Mutating a nanobody against a SpoIIAA-like protein

The target was a SpoIIAA-like protein from Mariprofundus, possibly a single domain of it.

Target sequence: MAIERIYFEAENFVLTLIYGKLTNSELTTHVVEMNRDYNHIKGVRELADCRFLTDVSELTGSAVLHSAELEEGNSRVIGGRGAIVATSDLIYGLANMYAAVASNIRDESRVFRSMDEALQWLEIDPIRAEVESLISEEAYQQRNRASIK

Starting nanobody and first reference (both chains are numbered sequentially): QVQLQESGGGLVQAGGSLRLSCAASEHTYSTYAVGWFRQAPGKEREFVAAIIVPSGSTYYADSVKGRFTISRDNAKRTQYLQMSSLKPEDTAVYYCAAKLASGSPYSADNYNYWGQGTQVTVSS

Predicted complex (target, then binder):
């Protein structure tokens, strides 16, 4: 399992954790499920944490671009902000491909190498401590253990 | 740590109705789904119903479809289980549970926070 999503209702904020291995179909399914779950909610702020995504051998650039196009027409992007955090050059490049398409769809879409800058830009200060706990290296280590079926 | 508190359990005659409520101790916790599970003596905990918080989509066990309704008051962040046409086999301790991450609402193993339970007893 490579993608988990957590919703903070009061802040209208979705945290997406992307780690380990990511495939074309998993990325596409993630966007479809976001569209389904938030189809009537406007102005969703989103953070995709890709710092621990390590295996993209089954993820193509064309699938990245196509998956970003699937966001079109969904209410959540209206007035919304999308942040992707990626620290490796490869993942940063793929994130920028996604964001380039998403910038034509969302009001604001940005890619960061710094999680601190992304969190500040998203303006989620009331829940920042909770988010930081969920994205800690320790939390990802527990998820990797749990993801083994 | 978030704690969930069930209320509304009790004794009811078969064919009767009962409404369970579930409230969180902290109003700022994250959640993707809330669910109801039940456990009869000597049995495994089983899925009853769930609601996906952002979409409002609902899911039911086959044994309760058409008789139970899960709902949520978004302003109060309170979840309800309306139980109708109750049967003696519905007798159990009912647990409210919250699932933080996206994914299947059916498995108890996927839920992160649990209430202490409320007893529902349906007499024949």
């Amino acid at each position: 399992m490579a993608i988990e999503r957590i919703y903070f209702e009061a802040e209208n904020f979705v945290l997406t954790l992307i780690y380990g291995k990511l495939t074309n179909s998993e990325l596409t399914t993630h966007v479809v499920e976001m569209n389904r779950d938030y189809n009537h909610i406007k102005g969703v702020r989103e953070l995709a944490d890709c710092r621990f995504l390590t295996d993209v051998s089954e993820l193509t650039g064309s699938a990245v671009l196509h998956s970003a196009e699937l966001e079109e027409g969904n209410s959540r992007v209206i007035g919304g902000r999308g942040a992707i955090v990626a620290t490796s050059d490869l993942i940063y490049g793929l994130a920028n491909m996604y964001a380039a398409v998403a910038s034509n769809i969302r009001d604001e879409s940005r890619v960061f190498r710094s999680m601190d800058e992304a969190l500040q830009w998203l303006e989620i200060d009331p829940i920042r401590a909770e988010v930081e706990s969920l994205i800690s290296e320790e939390a990802y280590q527990q998820r990797n253990r749990a993801s083994i079926k | 740590q978030v704690q969930l508190q069930e209320s509304g359990g009790g004794l009811v005659q078969a064919g009767g109705s009962l409404r369970l409520s579930c409230a969180a101790s902290e109003h700022t916790y994250s959640t993707y789904a809330v669910g109801w599970f039940r456990q009869a003596p000597g049995k495994e905990r089983e899925f009853v119903a769930a609601i996906i918080v952002p979409s409002g989509s609902t899911y039911y066990a086959d044994s309760v479809k058409g008789r139970f309704t899960i709902s949520r008051d978004n302003a109060k962040r309170t979840q309800y289980l309306q139980m109708s046409s109750l049967k003696p086999e519905d007798t159990a301790v009912y647990y409210c549970a919250a699932k933080l991450a996206s994914g299947s609402p059916y498995s108890a193993d996927n839920y992160n926070y649990w209430g202490q339970g409320t007893q529902v007893t349906v007499s024949s």

All structures and binding effects described here were predicted by computation, and none was measured.

Round 1. The nanobody's CDR2 mutation P54R ranked far worse than the reference and was dropped. Pro54 had rested against the target's Tyr7, Asp37 and Tyr38, with a backbone hydrogen bond to His40. The mutant had no reliable predicted placement, but a long, charged arginine may have fitted poorly where a compact ring met two tyrosines.

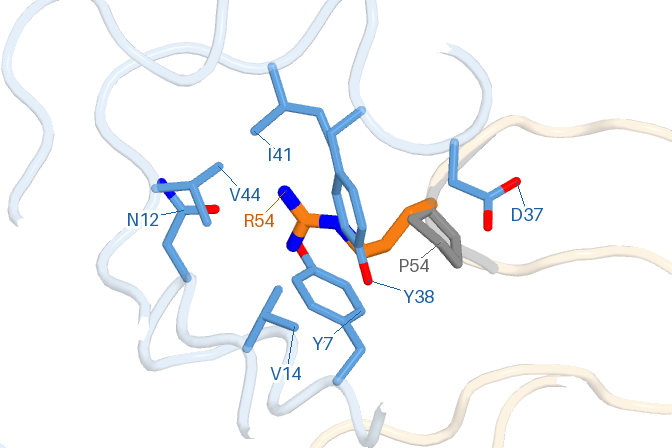
P54R laid onto the earlier design's pose near target Tyr7, Asp37 and Tyr38, with the old side chain gray, the new one orange and target residues blue. Only one of the repeated predictions is pictured each time, with dashes for its possible hydrogen bonds; the discussion ignores those that don't recur across predictions.

Round 2. Y32W, in CDR1, was computed to be unfavorable, leaving the reference unchanged. Tyr32 had lain against the target's Asp37 and hydrogen-bonded to it. The tryptophan variant could not be positioned with confidence, and its larger double ring may have needed more room than the site offered.

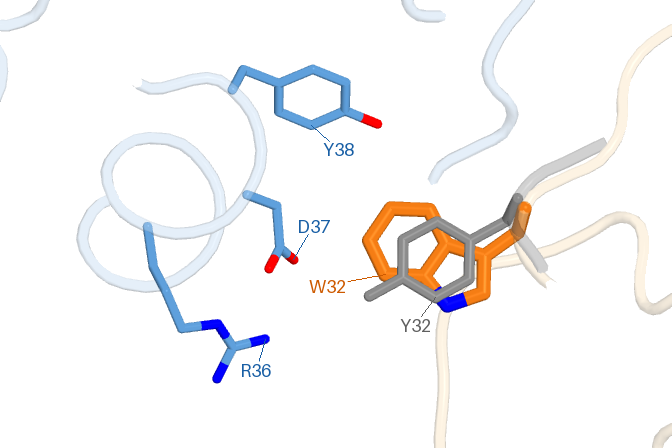
Y32W with target Arg36, Asp37 and Tyr38.

Round 3. Together, S30Y in CDR1 and P54H in CDR2 came out far behind in the prediction, and neither was kept. Ser30 had touched the target's Phe8, while Pro54 had met Tyr7, Asp37 and Tyr38. Both replacements added bulk, but the modelled complex was uncertain and their effects could not be separated.

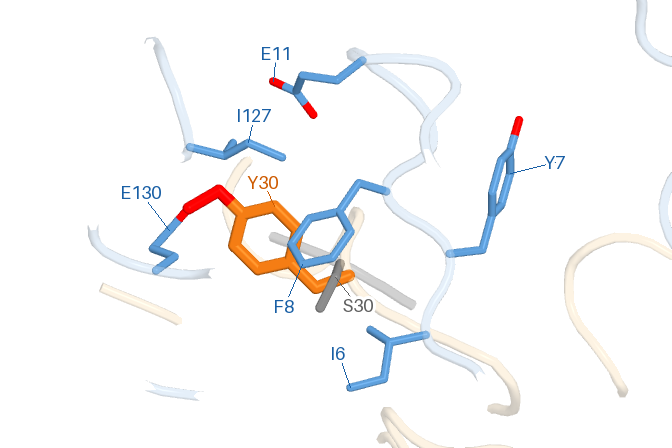
S30Y with target Phe8, Ile127 and Glu130.

Round 4. Y32M was predicted to diminish binding sharply and was discarded. No dependable structure emerged. Flexible methionine offered neither the flat ring nor the hydroxyl of the tyrosine that had met the target's Asp37, so either loss might have mattered.

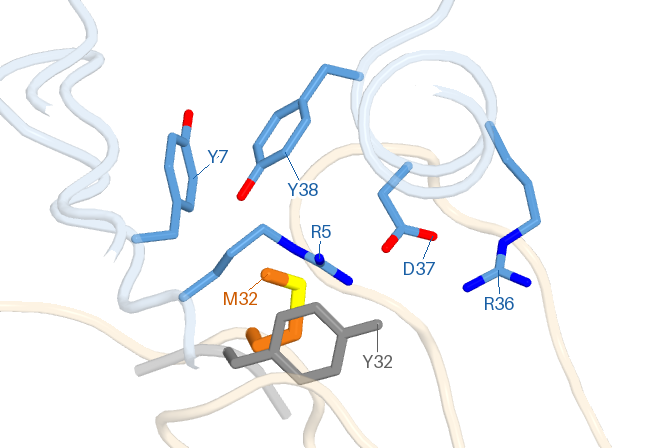
Y32M with target Tyr7, Asp37 and Tyr38.

Round 5. The pairing of V53R in CDR2 with S102W in CDR3 ranked far worse, so the reference stood. Val53 had leaned on the target's Tyr7, and Ser102 had fitted against Arg5, forming two hydrogen bonds to its backbone. Either large replacement could have disturbed this close approach to the target's strand, though the mutant's placement was too uncertain to tell.

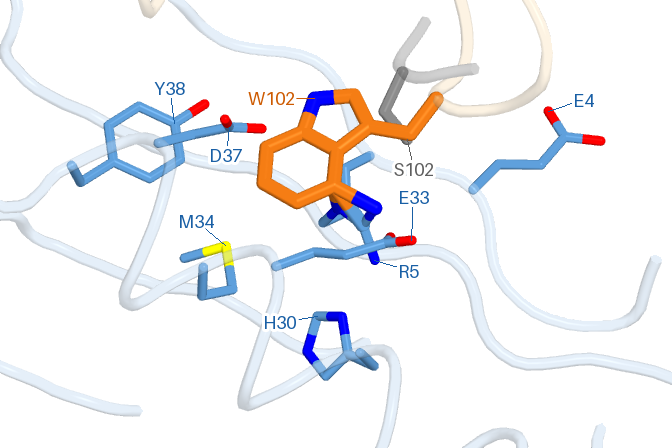
S102W with target Glu4, Arg5 and Tyr38.

Round 6. Combining P54R with S55A was computed to be strongly unfavorable, and both were set aside. Ser55 had touched the target's Asp37, next to the Pro54 contacts, and the double mutant yielded no trustworthy arrangement. Since P54R alone had already fared badly, this said little about alanine at position 55.

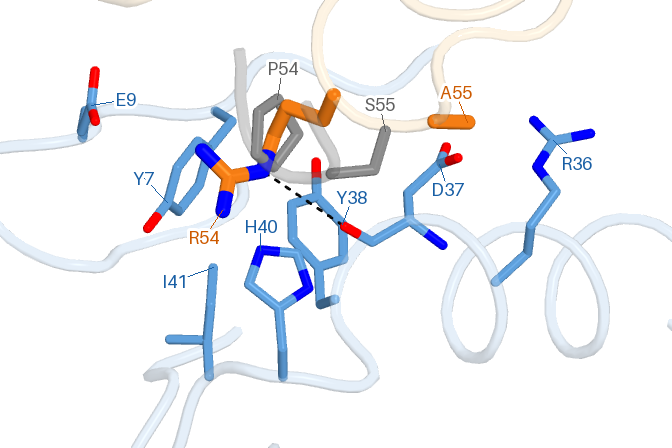
P54R and S55A with target Tyr7, Asp37, Tyr38 and His40.

Round 7. L100R, in CDR3, was predicted to boost binding and became the reference. Leu100 had only grazed the target's Arg5, Ile6 and Tyr7. Arg100 settled against Ile6 and Leu134, and the neighboring nanobody residue Ala101 gained contact with the target's Glu4. Both of arginine's partners were hydrophobic, suggesting that its reach and packing surface mattered more than its charge.

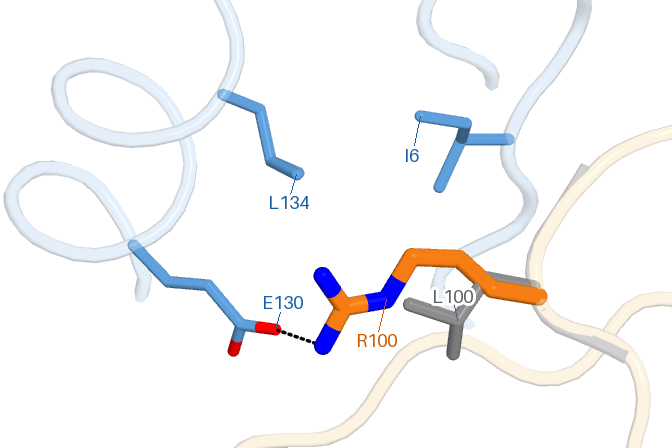
L100R with target Ile6, Glu130 and Leu134.

Round 8. S55D ranked about level with the reference and was not adopted. Where serine had touched the target's Asp37, aspartate put two negative charges close together, and the nanobody's Ser102 lost a hydrogen bond to the Arg5 backbone. These contacts did not explain the neutral result.

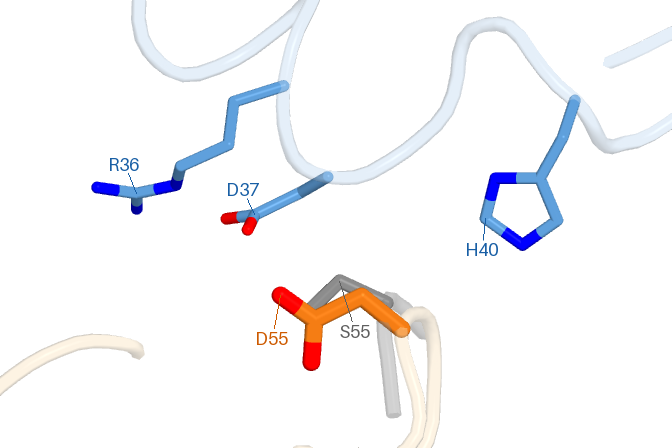
S55D with target Arg36, Asp37 and His40.

Round 9. With R100V the design came out behind in the prediction, so arginine stayed. Valine still met the target's Ile6 but no longer reached Leu134, and the nanobody's Val53 lost a contact with the target's Glu9. The short, branched side chain probably covered too little of this hydrophobic patch.

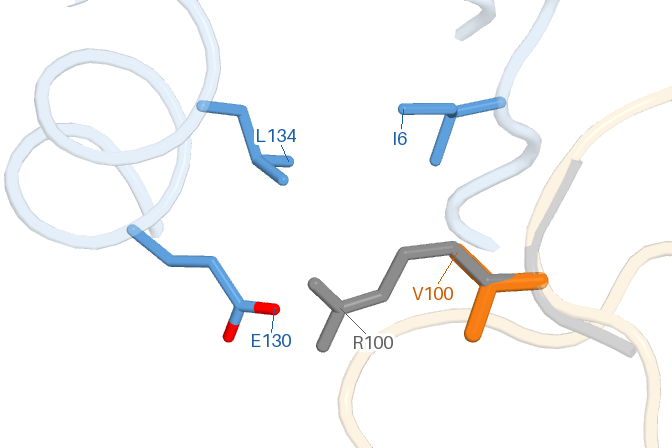
R100V with target Ile6, Glu130 and Leu134.

Round 10. Y32F was computed to be favorable and joined Arg100 in the reference. Removing the hydroxyl gave up the hydrogen bond to the target's Asp37, but the ring now lay against both Asp37 and Tyr7. New backbone hydrogen bonds linked nanobody Ser55 to target Asp37 and nanobody Arg100 to target Tyr7, while Ser102 traded a bond to the Arg5 backbone for one to its side chain. Given the tryptophan and methionine results, a single aromatic ring seemed to be what suited this site.

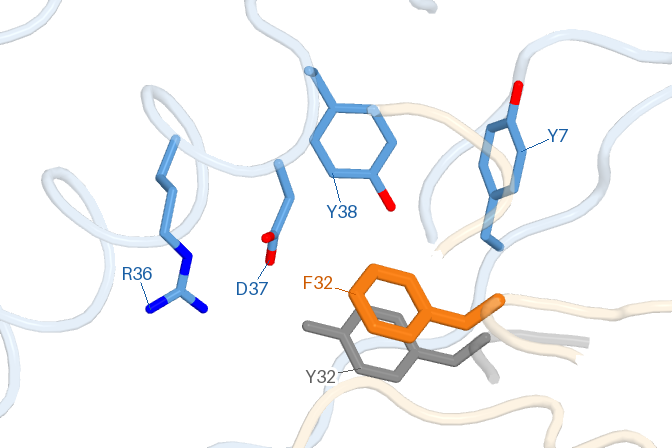
Y32F with target Tyr7, Asp37 and Tyr38.

Round 11. R100K ranked worse and was not retained. In the current reference, Arg100 touched the target's Ile6 and bonded to the Tyr7 backbone, despite lying near the like-charged Arg143. Lysine preserved the backbone bond but lost Ile6. As both residues carried a positive charge, packing was the likelier source of the difference.

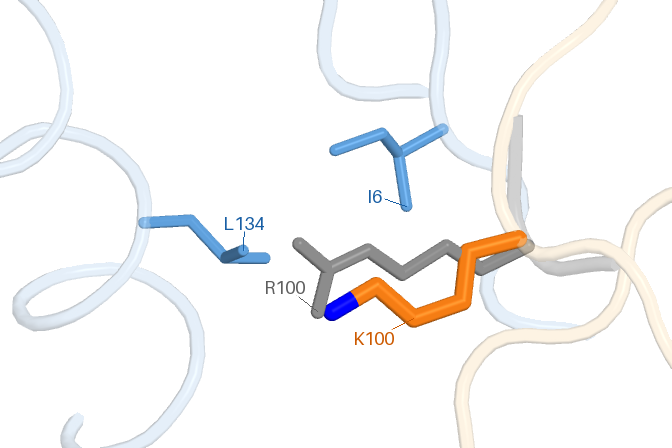
R100K with target Ile6 and Leu134.

Round 12. S30Y with A101Q was predicted to diminish binding greatly, and the reference held. Tyr30 kept the contact with the target's Phe8 and added packing and a hydrogen bond with Glu130. Gln101 hydrogen-bonded to the target's Glu4, which alanine had simply touched. The nanobody's Tyr29 also gained a backbone bond to Glu9, and its Phe32 reached Tyr38. These added contacts left the setback unexplained, and neither mutation could be singled out.

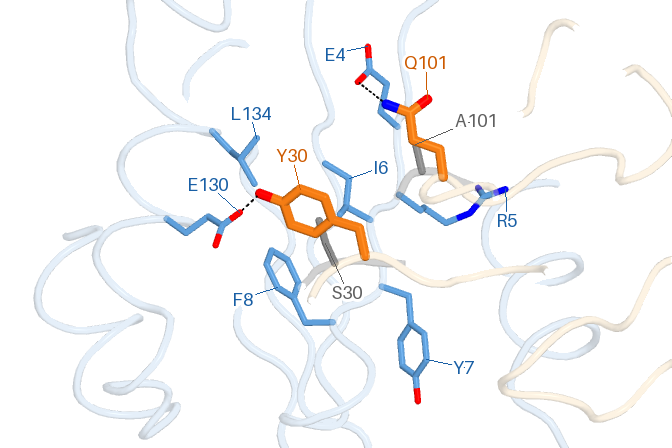
S30Y and A101Q with target Glu4, Phe8 and Glu130.

Round 13. S30F plus P54H came out far behind in the prediction, and both were dropped. As in round 3, larger rings replaced the serine beside the target's Phe8 and the proline beside Tyr7, Asp37 and Tyr38. No credible complex resulted, leaving crowding at either site a possible cause.

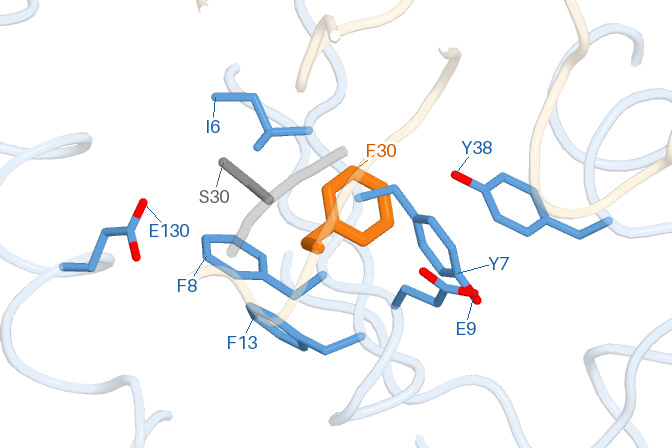
S30F laid onto the earlier design's pose near target Ile6, Phe8 and Glu130.

Round 14. P54I was computed to be highly unfavorable, so proline remained. Isoleucine retained the target contacts with Tyr7, Asp37 and Tyr38 and added Glu9 and Ile41, while nanobody Ser102 regained its bond to the Arg5 backbone. However, nanobody Thr31 lost its backbone bond to Tyr7, Phe32 left Asp37, and Val53 left Glu9. Proline's compact, rigid shape may have let these neighbors seat properly.

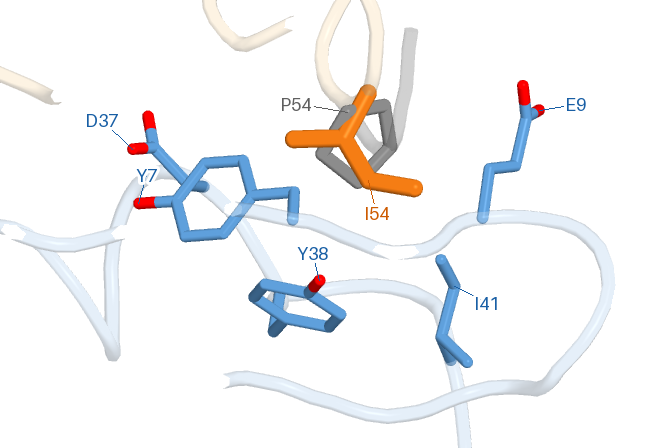
P54I with target Tyr7, Glu9, Asp37, Tyr38 and Ile41.

Round 15. The CDR1 pair T31I and F32I ranked far worse and went no further. Thr31 had bonded to the target's Tyr7 backbone, and Phe32 had covered Tyr7 and Asp37. The mutant's position could not be established. Losing the ring would fit the result for Y32M, but T31I might also have contributed.

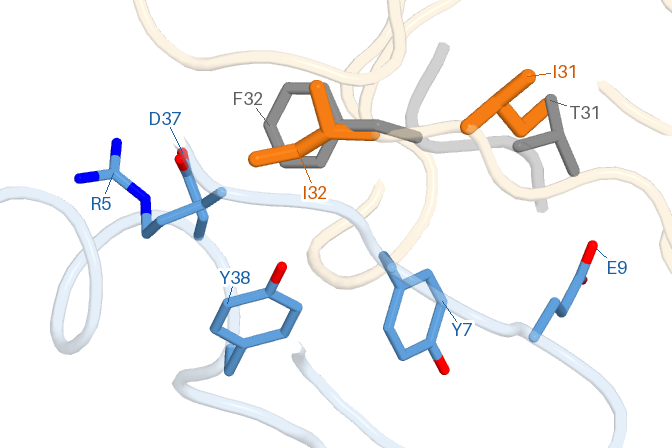
T31I and F32I with target Tyr7, Asp37 and Tyr38.

Round 16. S30A with R100M was predicted to boost binding, and both entered the reference. Ala30 touched the target's Phe8 as serine had. Met100 preserved the Ile6 contact and the backbone bond to Tyr7 while removing the positive charge near the target's Arg143. Both mutations put less polar side chains against hydrophobic partners, but this round could not divide the credit.

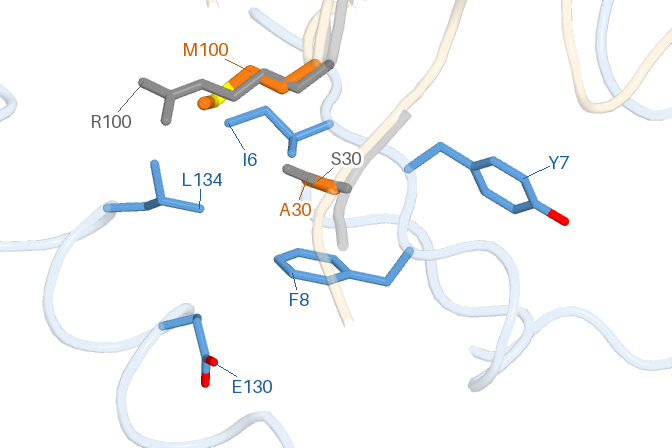
S30A and R100M with target Ile6, Tyr7 and Phe8.

Round 17. The reversion A30S came out far behind in the prediction, so alanine stayed. Serine still touched the target's Phe8, and the nanobody's Tyr29 gained a contact there too, so lost packing was not the explanation. A hydroxyl may have been costly beside that nonpolar ring. This comparison isolated a benefit from Ala30, whereas the contribution of Met100 remained unproven.

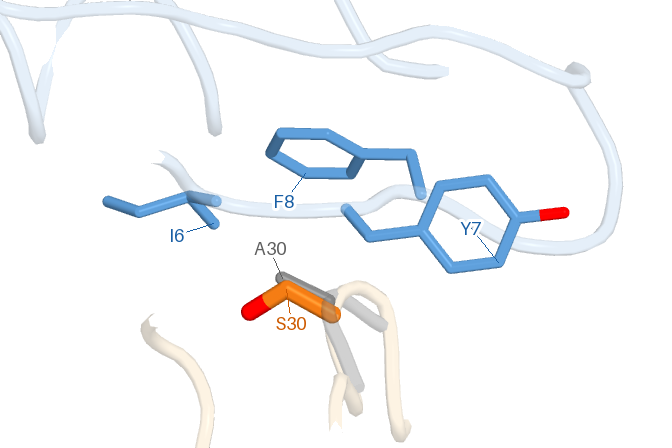
A30S with target Ile6, Tyr7 and Phe8.

The best design overall was the reference from round 16, carrying S30A, Y32F and L100M. It ranked far better than the starting nanobody, and its interface was predicted with moderate confidence.

Final sequence: QVQLQESGGGLVQAGGSLRLSCAASEHTYATFAVGWFRQAPGKEREFVAAIIVPSGSTYYADSVKGRFTISRDNAKRTQYLQMSSLKPEDTAVYYCAAKMASGSPYSADNYNYWGQGTQVTVSS

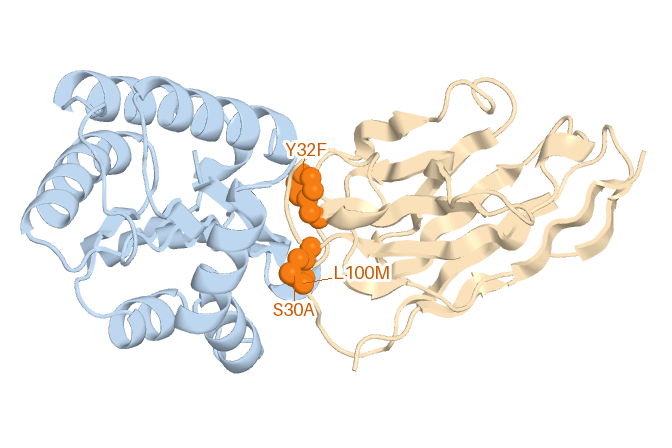
The whole final complex, with the target pale blue, the nanobody pale orange and side chains that differ from the start as orange spheres.

The predictions favored a binder fitted closely along the target's strand from Glu4 to Phe8 and against the helix bearing Asp37 and Tyr38. Nanobody residues 31, 100 and 102 supplied backbone hydrogen bonds to the target's Tyr7 and Arg5, and framework Arg72, which was never varied, formed a salt bridge with Glu9.

Around those anchors, the predictions preferred small, nonpolar alanine at nanobody position 30 against Phe8, phenylalanine at 32 against Tyr7 and Asp37, and proline at 54 against Tyr7 and Tyr38. Position 100 appeared to suit a long side chain able to lie on Ile6, either arginine or, alongside Ala30, methionine. Position 55 tolerated serine or aspartate.

The predictions argued against serine at 30, tryptophan or methionine at 32, arginine or isoleucine at 54, and leucine, valine or lysine at 100. Larger residues at 30, 31, 53, 101 and 102 also fared poorly, though they were tested only in pairs. Throughout, extra contacts were no guarantee of better predicted binding.